How can an antibody grip a surface that mixes hydrophobic side chains, charges and exposed backbone? This site on the HicA toxin of Pseudomonadota poses that problem: burying nonpolar surface is favorable, but each polar group taken out of water needs a new partner.

Target: MKSRHRKTLEAIFRTPTSAAVVFSDIEALVIHLGGQVLEREGSRVRLVLGDVQWRCHRPPSGKEAKKYQVEEAREFLQRAGVEP

Starting antibody Fv: VH: DVQLQESGPSLVKPSQTLSLTCSVTGDSDDIAARSWIRKFPGNRLEYMGFVGYRDRTDYNPSLKSRISITRDTSKNQYYLDLNSVTTEDTATYYCANGDYDYWGQGTLVTVSA VL: DIVLTQSPATLSVTPGNSVSLSCRASQSVYKYLHWYQQKSHESPRLLIKYASTLASGIPSRFSGSGSGTDFTLSINSVETEDFGMYFCQQRVNGRVTFGGGTKLEIK

Predicted starting complex, target first:
Amino acid sequence: MKSRHRKTLEAIFRTPTSAAVVFSDIEALVIHLGGQVLEREGSRVRLVLGDVQWRCHRPPSGKEAKKYQVEEAREFLQRAGVEP
Amino acid sequence: DVQLQESGPSLVKPSQTLSLTCSVTGDSDDIAARSWIRKFPGNRLEYMGFVGYRDRTDYNPSLKSRISITRDTSKNQYYLDLNSVTTEDTATYYCANGDYDYWGQGTLVTVSA
Amino acid sequence: DIVLTQSPATLSVTPGNSVSLSCRASQSVYKYLHWYQQKSHESPRLLIKYASTLASGIPSRFSGSGSGTDFTLSINSVETEDFGMYFCQQRVNGRVTFGGGTKLEIK
Repeated sequence: MKSRHRKTLEAIFRTPTSAAVVFSDIEALVIHLGGQVLEREGSRVRLVLGDVQWRCHRPPSGKEAKKYQVEEAREFLQRAGVEP
Repeated sequence: DVQLQESGPSLVKPSQTLSLTCSVTGDSDDIAARSWIRKFPGNRLEYMGFVGYRDRTDYNPSLKSRISITRDTSKNQYYLDLNSVTTEDTATYYCANGDYDYWGQGTLVTVSA
Repeated sequence: DIVLTQSPATLSVTPGNSVSLSCRASQSVYKYLHWYQQKSHESPRLLIKYASTLASGIPSRFSGSGSGTDFTLSINSVETEDFGMYFCQQRVNGRVTFGGGTKLEIK
């Protein structure tokens, strides 16, 4: 049975790029994988997984990530050696 | 509900390898990271390391020469090996999720001649 | 490593009174400070995440505050089930460390 986090991982890798991925679900996935979410000034966050980092802006609470952010998250996960 | 359960020997002799198993139920995904933490007799907690997706590991530098954390996703089990133990490794050993929201009950391991 | 110093080491309180527990970090951990309760013969239980966010299922009498280096766990109107050990934890820069703990005991 697929976990919520595995479903999020699969959604990040769908083509064409999904507009329905909630940003906080990306953060939760990274923590579930053993990474960290580090908050900075304002809306800035840094997601860390292994030795790979992704710097981005968190949208308002509960909002979907922009498509370009989903693509950046995909690239971040790929660099960290994570794929569905 | 996710449940974690530690198991292994309660007594290990100095210089031997301490080997523990964390069995996970209620969650069967292969992308989860699981951590090992220990509590010394003086109530000091120490992060030991984790293993996660694609067998990625992170180890506390103080243990890096002695520790190995592995997993078998088909059994949903996570393993701790700590080599060359001394009496200072006597502690209660816990496994936990990567965000530390679920912990096992802990298992006391005594290192004694 | 980032050292977390908890004070006091022991805090005696009569049920119904309120208390505050301190955790000080040797360098900024921003808001990445988490609090755990551990009762005798039990595993640790997450109370507060990210300095001030109440974990699921935790009574509202628990609250957290602070950022940077100085953090506080507050318990409003302590109940008898609240006695035990309290630990803070940080996870900045991939290095996980815990405070030395505060024992909350009945006065």

All structures and outcomes here are computed, and none has been checked by experiment. Numbering is sequential along each chain; binder residues are marked VH or VL, and the rest are the target's. Each round mutates the template, the best design so far.

## Round 1

VH Ile31 rests against target His5, Arg6, His32 and Leu33, VH Arg54 hydrogen-bonds to Gly81's backbone, and VL Tyr30 grazes Glu39 and Arg40. Do VH Ile31→Glu, VH Arg54→Ala and VL Tyr30→Asp improve binding?

Result: No, predicted binding is far worse. No reliable pose emerges; burying a charge where isoleucine sat is one plausible cause.

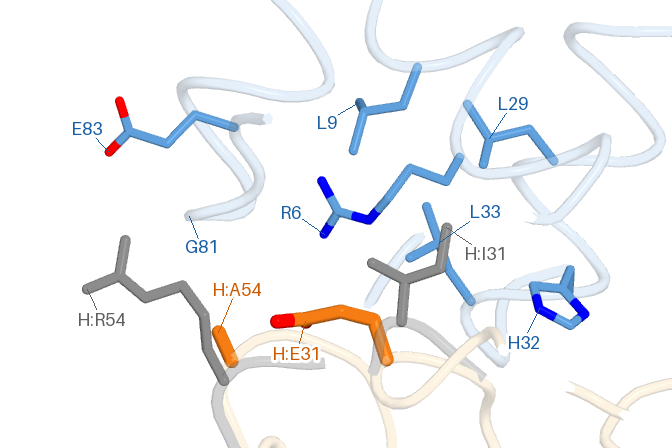
VH Ile31→Glu and Arg54→Ala are laid onto the template's pose, with old side chains gray, new ones orange, and target residues including Arg6, Leu33 and Gly81 blue. Dashes in these pictures mark polar contacts in a single prediction; the text goes by what most predictions agree on, which may be fewer bonds.

## Round 2

With those same contacts at stake, is binding lower or higher after VH Ile31→Val and VH Arg54→Gly?

Result: Neither; it is predicted to be about the same, and the template stays. The pose changes, however: the valine meets target Leu38, Arg46 and Gln53, while the glycine has no lasting contact. The tie therefore says little about valine's fit in the original spot.

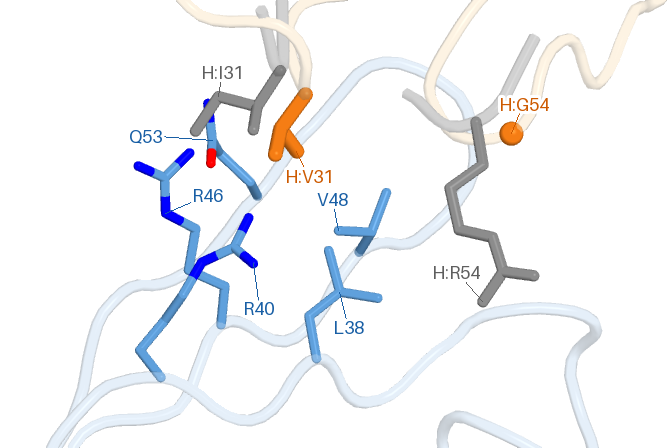
VH Ile31→Val and Arg54→Gly appear with target Leu38, Arg46 and Gln53, the old binder laid onto the new pose.

## Round 3

VH Ala32 touches target His32. VH Tyr53 lies against Leu33, Val82 and Glu83, hydrogen-bonding to Glu83's backbone. Does the VH Ala32→Phe, VH Tyr53→Phe variant bind more tightly than the template?

Result: No; modelled binding is much weaker, with no dependable pose. Crowding near His32 or loss of the tyrosine hydroxyl could be responsible.

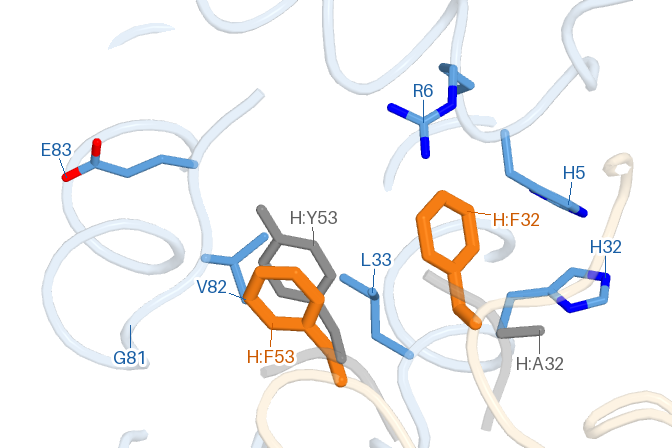
VH Ala32→Phe and Tyr53→Phe appear with target His32, Leu33 and Glu83.

## Round 4

VH Asp30 forms a salt bridge with target Arg6, and VH Tyr53 bonds to Glu83's backbone. Do VH Asp30→Gly and VH Tyr53→Phe weaken or strengthen the association?

Result: They are predicted to weaken it greatly. The pose becomes uncertain, perhaps because two polar anchors disappear together.

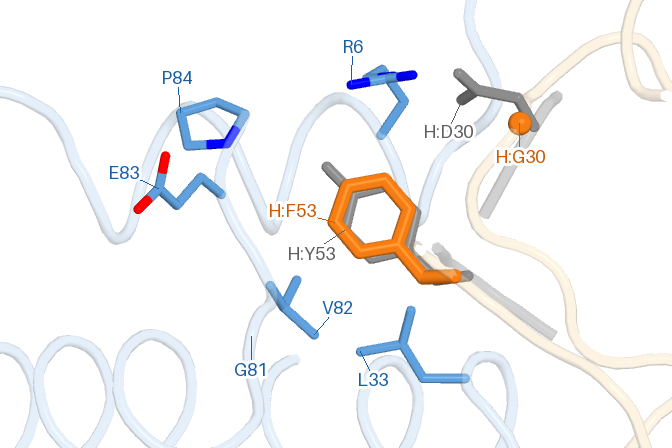
VH Asp30→Gly and Tyr53→Phe appear with target Arg6, Val82 and Glu83.

## Round 5

VH Ala33 pairs backbone to backbone with target His32 and touches Leu33; VL Gly94's backbone bonds to Gln36. Would VH Ala33→Glu with VL Gly94→Glu improve, impair or maintain binding?

Result: They likely impair it, with a large predicted loss and no settled pose. The close backbone pairing may leave no room for glutamate at VH 33.

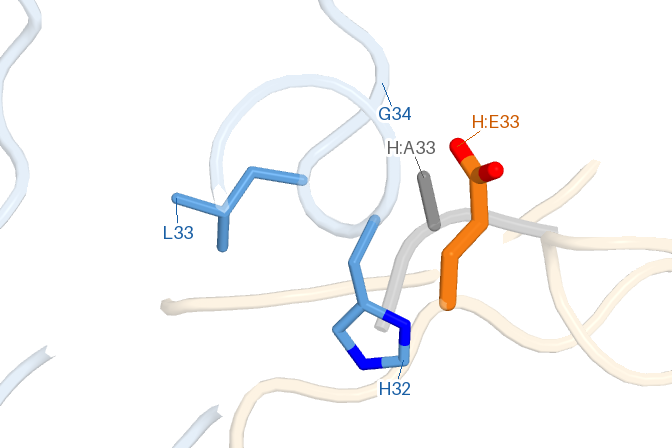
VH Ala33→Glu appears with target His32, Leu33 and Gly34.

## Round 6

VH Ile31 contacts target His5, Arg6, His32 and Leu33, whereas VH Gly52 has no regular partner. Is the effect of VH Ile31→Leu and VH Gly52→Ser on affinity positive, negative or null?

Result: Positive in the prediction, and both join the template. Leucine nestles against Arg6, Leu9 and Leu33, and serine hydrogen-bonds to Leu33's backbone. Hydrophobic packing plus a new bond apparently outweighs losses elsewhere, including VH Asp29's bond to target Ser3.

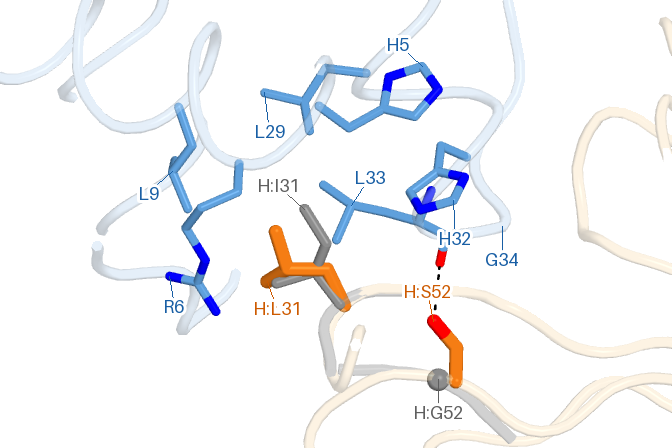
VH Ile31→Leu and Gly52→Ser appear with target Arg6, Leu9 and Leu33.

## Round 7

VH Leu31 now covers target Arg6, Leu9 and Leu33, and VL Asn93's backbone bonds to Gln36. Do VH Leu31→Gln and VL Asn93→Phe improve binding?

Result: No, computed binding is worse. Glutamine moves to Val82 and Glu83, bonding to the latter's backbone, while phenylalanine only brushes Gln36 and VH Tyr53 leaves Leu33. The new bond probably cannot repay the abandoned contacts.

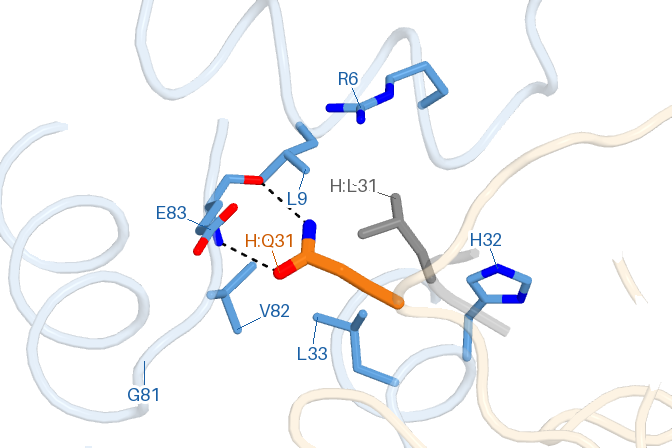
VH Leu31→Gln appears with target Leu9, Leu33, Val82 and Glu83.

## Round 8

VH Leu31 and VH Tyr53 both touch target Leu33. The tyrosine also bonds to Ala80's backbone, and VH Arg56 to Leu33's. Is binding lower or higher after VH Leu31→Asn, VH Tyr53→Phe and VH Arg56→His?

Result: Predicted binding is far lower, with no trustworthy pose. Reduced hydrophobic surface and forfeited backbone bonds may both contribute.

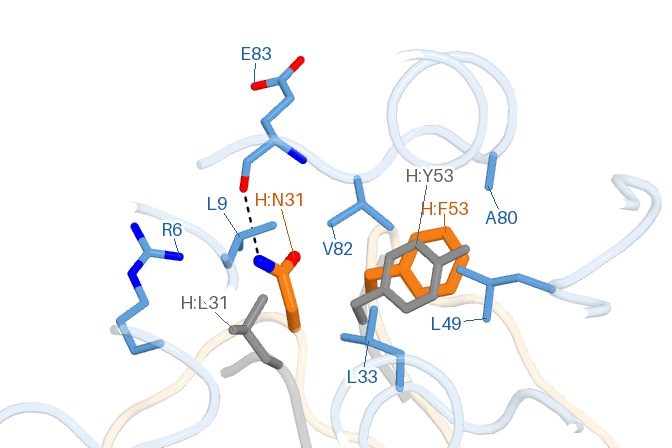
VH Leu31→Asn and Tyr53→Phe appear with target Leu9, Leu33 and Ala80.

## Round 9

VH Asp29 hydrogen-bonds to target His32, and VH Asp30 pairs with Arg6. Does the VH Asp29→Met, VH Asp30→His variant bind more tightly than the template?

Result: No; binding is expected to be far weaker. The binder finds no clear placement, suggesting that this histidine and arginine patch prefers acidic partners.

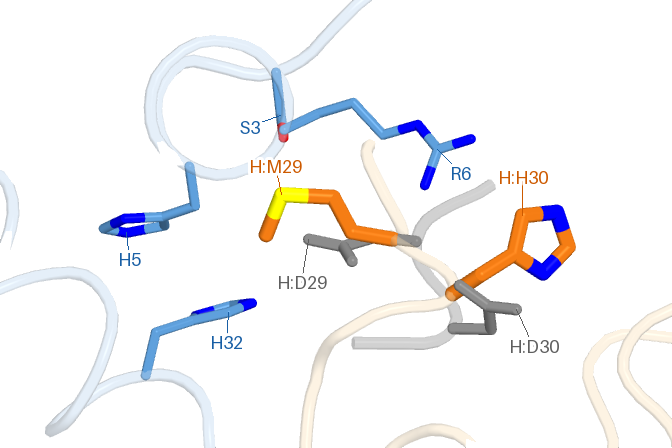
VH Asp29→Met and Asp30→His appear with target Ser3, Arg6 and His32.

## Round 10

VH Arg54 leans on target Gly81, and VH Asp99 skims target Ile31. Do VH Arg54→Lys and VH Asp99→Ala weaken or strengthen the association?

Result: They strengthen the modelled association, and both are kept. Lysine forms a salt bridge with Glu83, while alanine remains peripheral. Elsewhere, VL Lys31 pairs with target Glu39 and VH Asp29 regains target Ser3. Better charge pairing is a likely explanation.

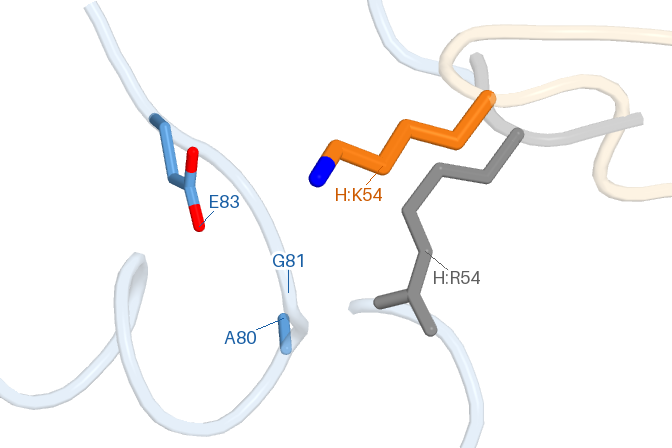
VH Arg54→Lys appears with target Ala80, Gly81 and Glu83.

## Round 11

VH Asp30 still pairs with target Arg6, while VL Tyr30 has no persistent contact. Would VH Asp30→Tyr with VL Tyr30→Leu improve, impair or maintain binding?

Result: They likely impair it, according to the prediction. The new tyrosine merely grazes Arg6, Glu83 and Pro84, and leucine hardly reaches Glu39. Losing the Arg6 salt bridge, along with VH Lys54's bridge to Glu83, probably explains the decline.

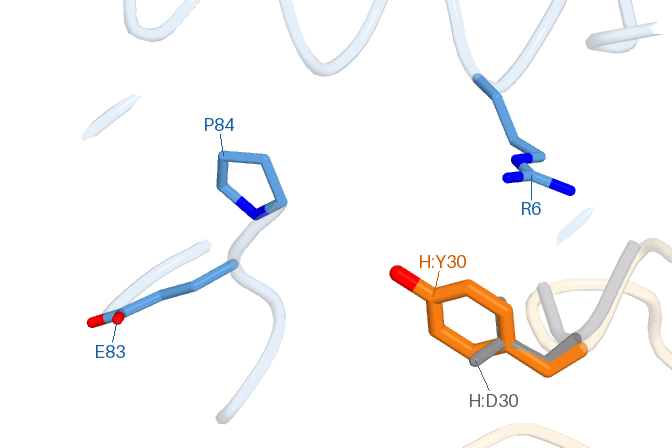
VH Asp30→Tyr appears with target Arg6, Glu83 and Pro84.

## Round 12

VL Asn93 now only brushes target Gln36 and Arg46, VL Gly94's backbone bonds to Gln36, and VL Val96 has no stable partner. Is the effect of VL Asn93→Ser, VL Gly94→Gln and VL Val96→Pro on affinity positive, negative or null?

Result: Positive as computed, and all three carry forward. Their own contacts change little, but VL Val92 gains a backbone bond to Gln36. The mutations may favor a loop shape that presents its backbone better.

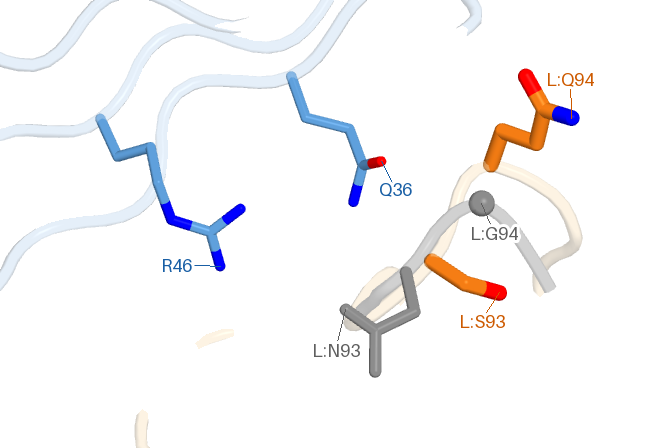
VL Asn93→Ser and Gly94→Gln appear with target Gln36 and Arg46.

## Round 13

VH Arg34 makes no sustained target contact, and VL Val92 holds target Gln36 through its backbone. Do VH Arg34→Tyr and VL Val92→Glu improve binding?

Result: Yes, predicted binding improves, and both enter the template. Glutamate keeps the backbone bond and adds a salt bridge to Arg40, a plausible source of the gain. The tyrosine has no regular partner, but several VH contacts shift, so it may help indirectly.

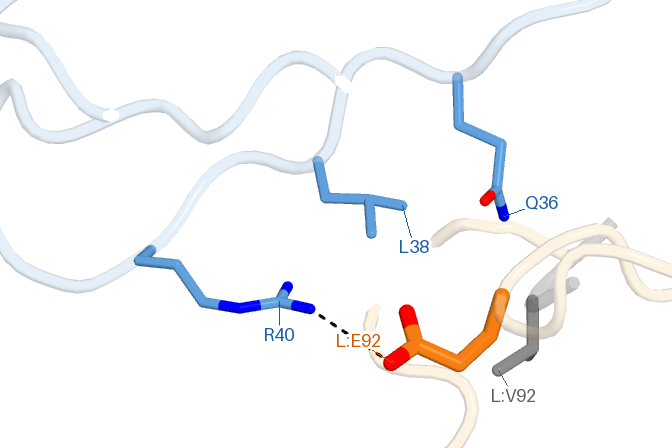
VL Val92→Glu appears with target Gln36, Leu38 and Arg40.

## Round 14

VH Tyr53 covers target Leu33 and Val82 and bonds to Arg6 and Glu83's backbone. VL Tyr30 lacks a steady partner, and VL Tyr50 skims target Ile31. Do VH Tyr53→Met, VL Tyr30→Trp and VL Tyr50→Met weaken or strengthen the association?

Result: They sharply weaken the predicted association. VH Met53 retains the packing but neither hydrogen bond. VL Trp30 meets Arg40, VL Met50 grazes Glu39, and VL Gln94 loses a bond to Gly50's backbone. Packing seemingly cannot replace these polar links.

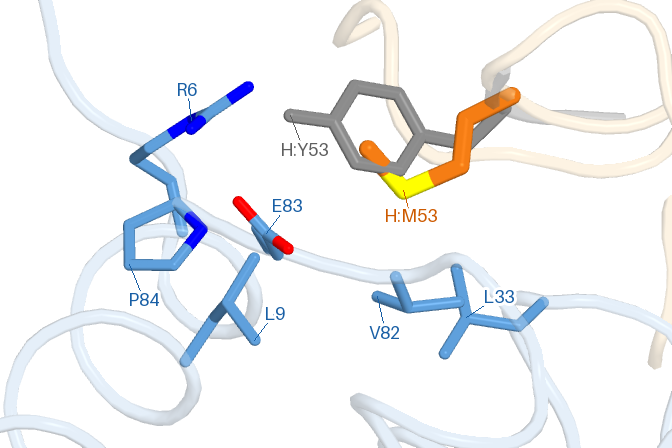
VH Tyr53→Met appears with target Arg6, Leu33, Val82 and Glu83.

## Round 15

VH Asp30 pairs with target Arg6, and VH Leu31 sits against His5, Arg6 and Leu9. Is binding lower or higher after VH Asp30→Asn and VH Leu31→Gly?

Result: Computed binding is much lower, and no convincing pose remains. Removing both a charge and a hydrophobic side chain probably undoes the hold around Arg6.

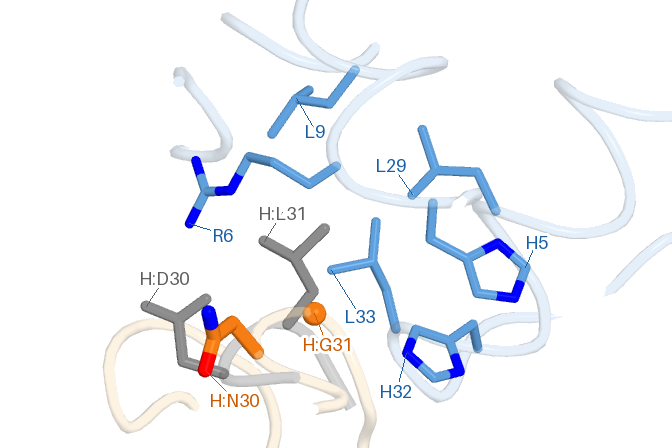
VH Asp30→Asn and Leu31→Gly are laid onto the template's pose beside target His5, Arg6 and Leu9.

## Round 16

VH Asp29 bonds to target Ser3 and His32, and VH Ser52 to Leu33's backbone. Does the VH Asp29→His, VH Ser52→Trp variant bind more tightly than the template?

Result: No; predicted binding is far weaker. Histidine finds no lasting partner, and tryptophan lies against Leu49 and Gly50 without serine's bond. VH Tyr53 and VH Arg56 lose their respective bonds to Arg6 and Leu33, perhaps because the bulky ring displaces their loop.

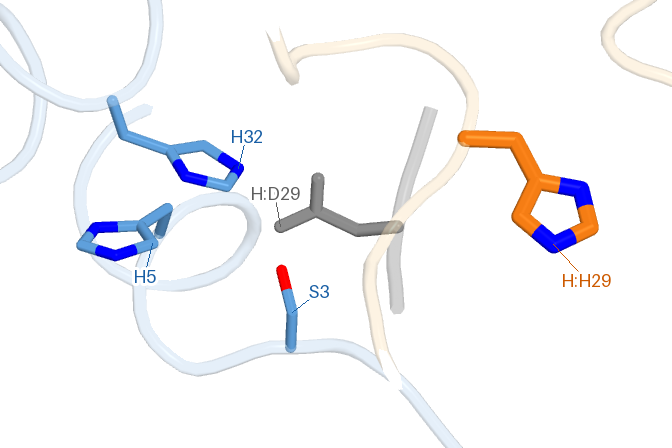
VH Asp29→His appears with target Ser3, His5 and His32.

## What this target wants

The best design is the round 13 template, predicted to bind far better than the start. It carries VH Ile31→Leu, Arg34→Tyr, Gly52→Ser, Arg54→Lys and Asp99→Ala, with VL Val92→Glu, Asn93→Ser, Gly94→Gln and Val96→Pro.

Final design: VH: DVQLQESGPSLVKPSQTLSLTCSVTGDSDDLAAYSWIRKFPGNRLEYMGFVSYKDRTDYNPSLKSRISITRDTSKNQYYLDLNSVTTEDTATYYCANGAYDYWGQGTLVTVSA VL: DIVLTQSPATLSVTPGNSVSLSCRASQSVYKYLHWYQQKSHESPRLLIKYASTLASGIPSRFSGSGSGTDFTLSINSVETEDFGMYFCQQRESQRPTFGGGTKLEIK

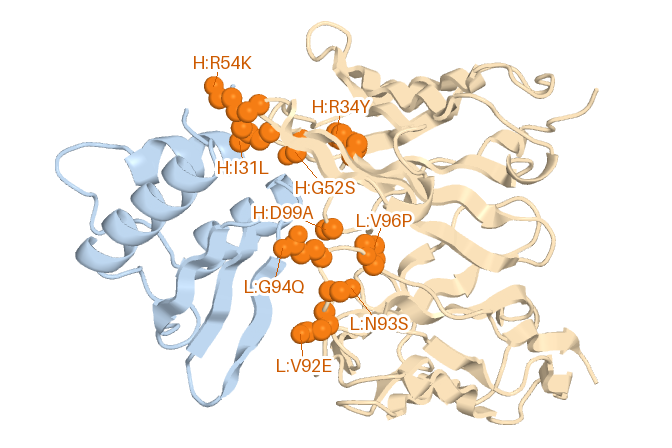
The final complex shows the target pale blue, the binder pale orange, and side chains changed from the start as orange spheres.

Because mutations always come in groups, individual preferences are inferences. In VH, the predictions favor aspartates at 29 and 30 facing target Ser3, His32 and Arg6, a hydrophobic leucine at 31, and small residues at 32 and 33. They also favor serine at 52 and arginine at 56 to bond with target Leu33's backbone, and tyrosine at 53 to combine packing with hydrogen bonding.

In VL, they favor Lys31 and Glu92 opposite target Glu39 and Arg40, Tyr32 against target Leu38 and Glu39, and a loop at 91–94 that offers its backbone to target Gln36.

They disfavor removing the aspartates at VH 29 and 30, placing a polar residue or glycine at VH 31, adding large side chains at VH 32, 33 or 52, and giving up the hydroxyl of VH Tyr53.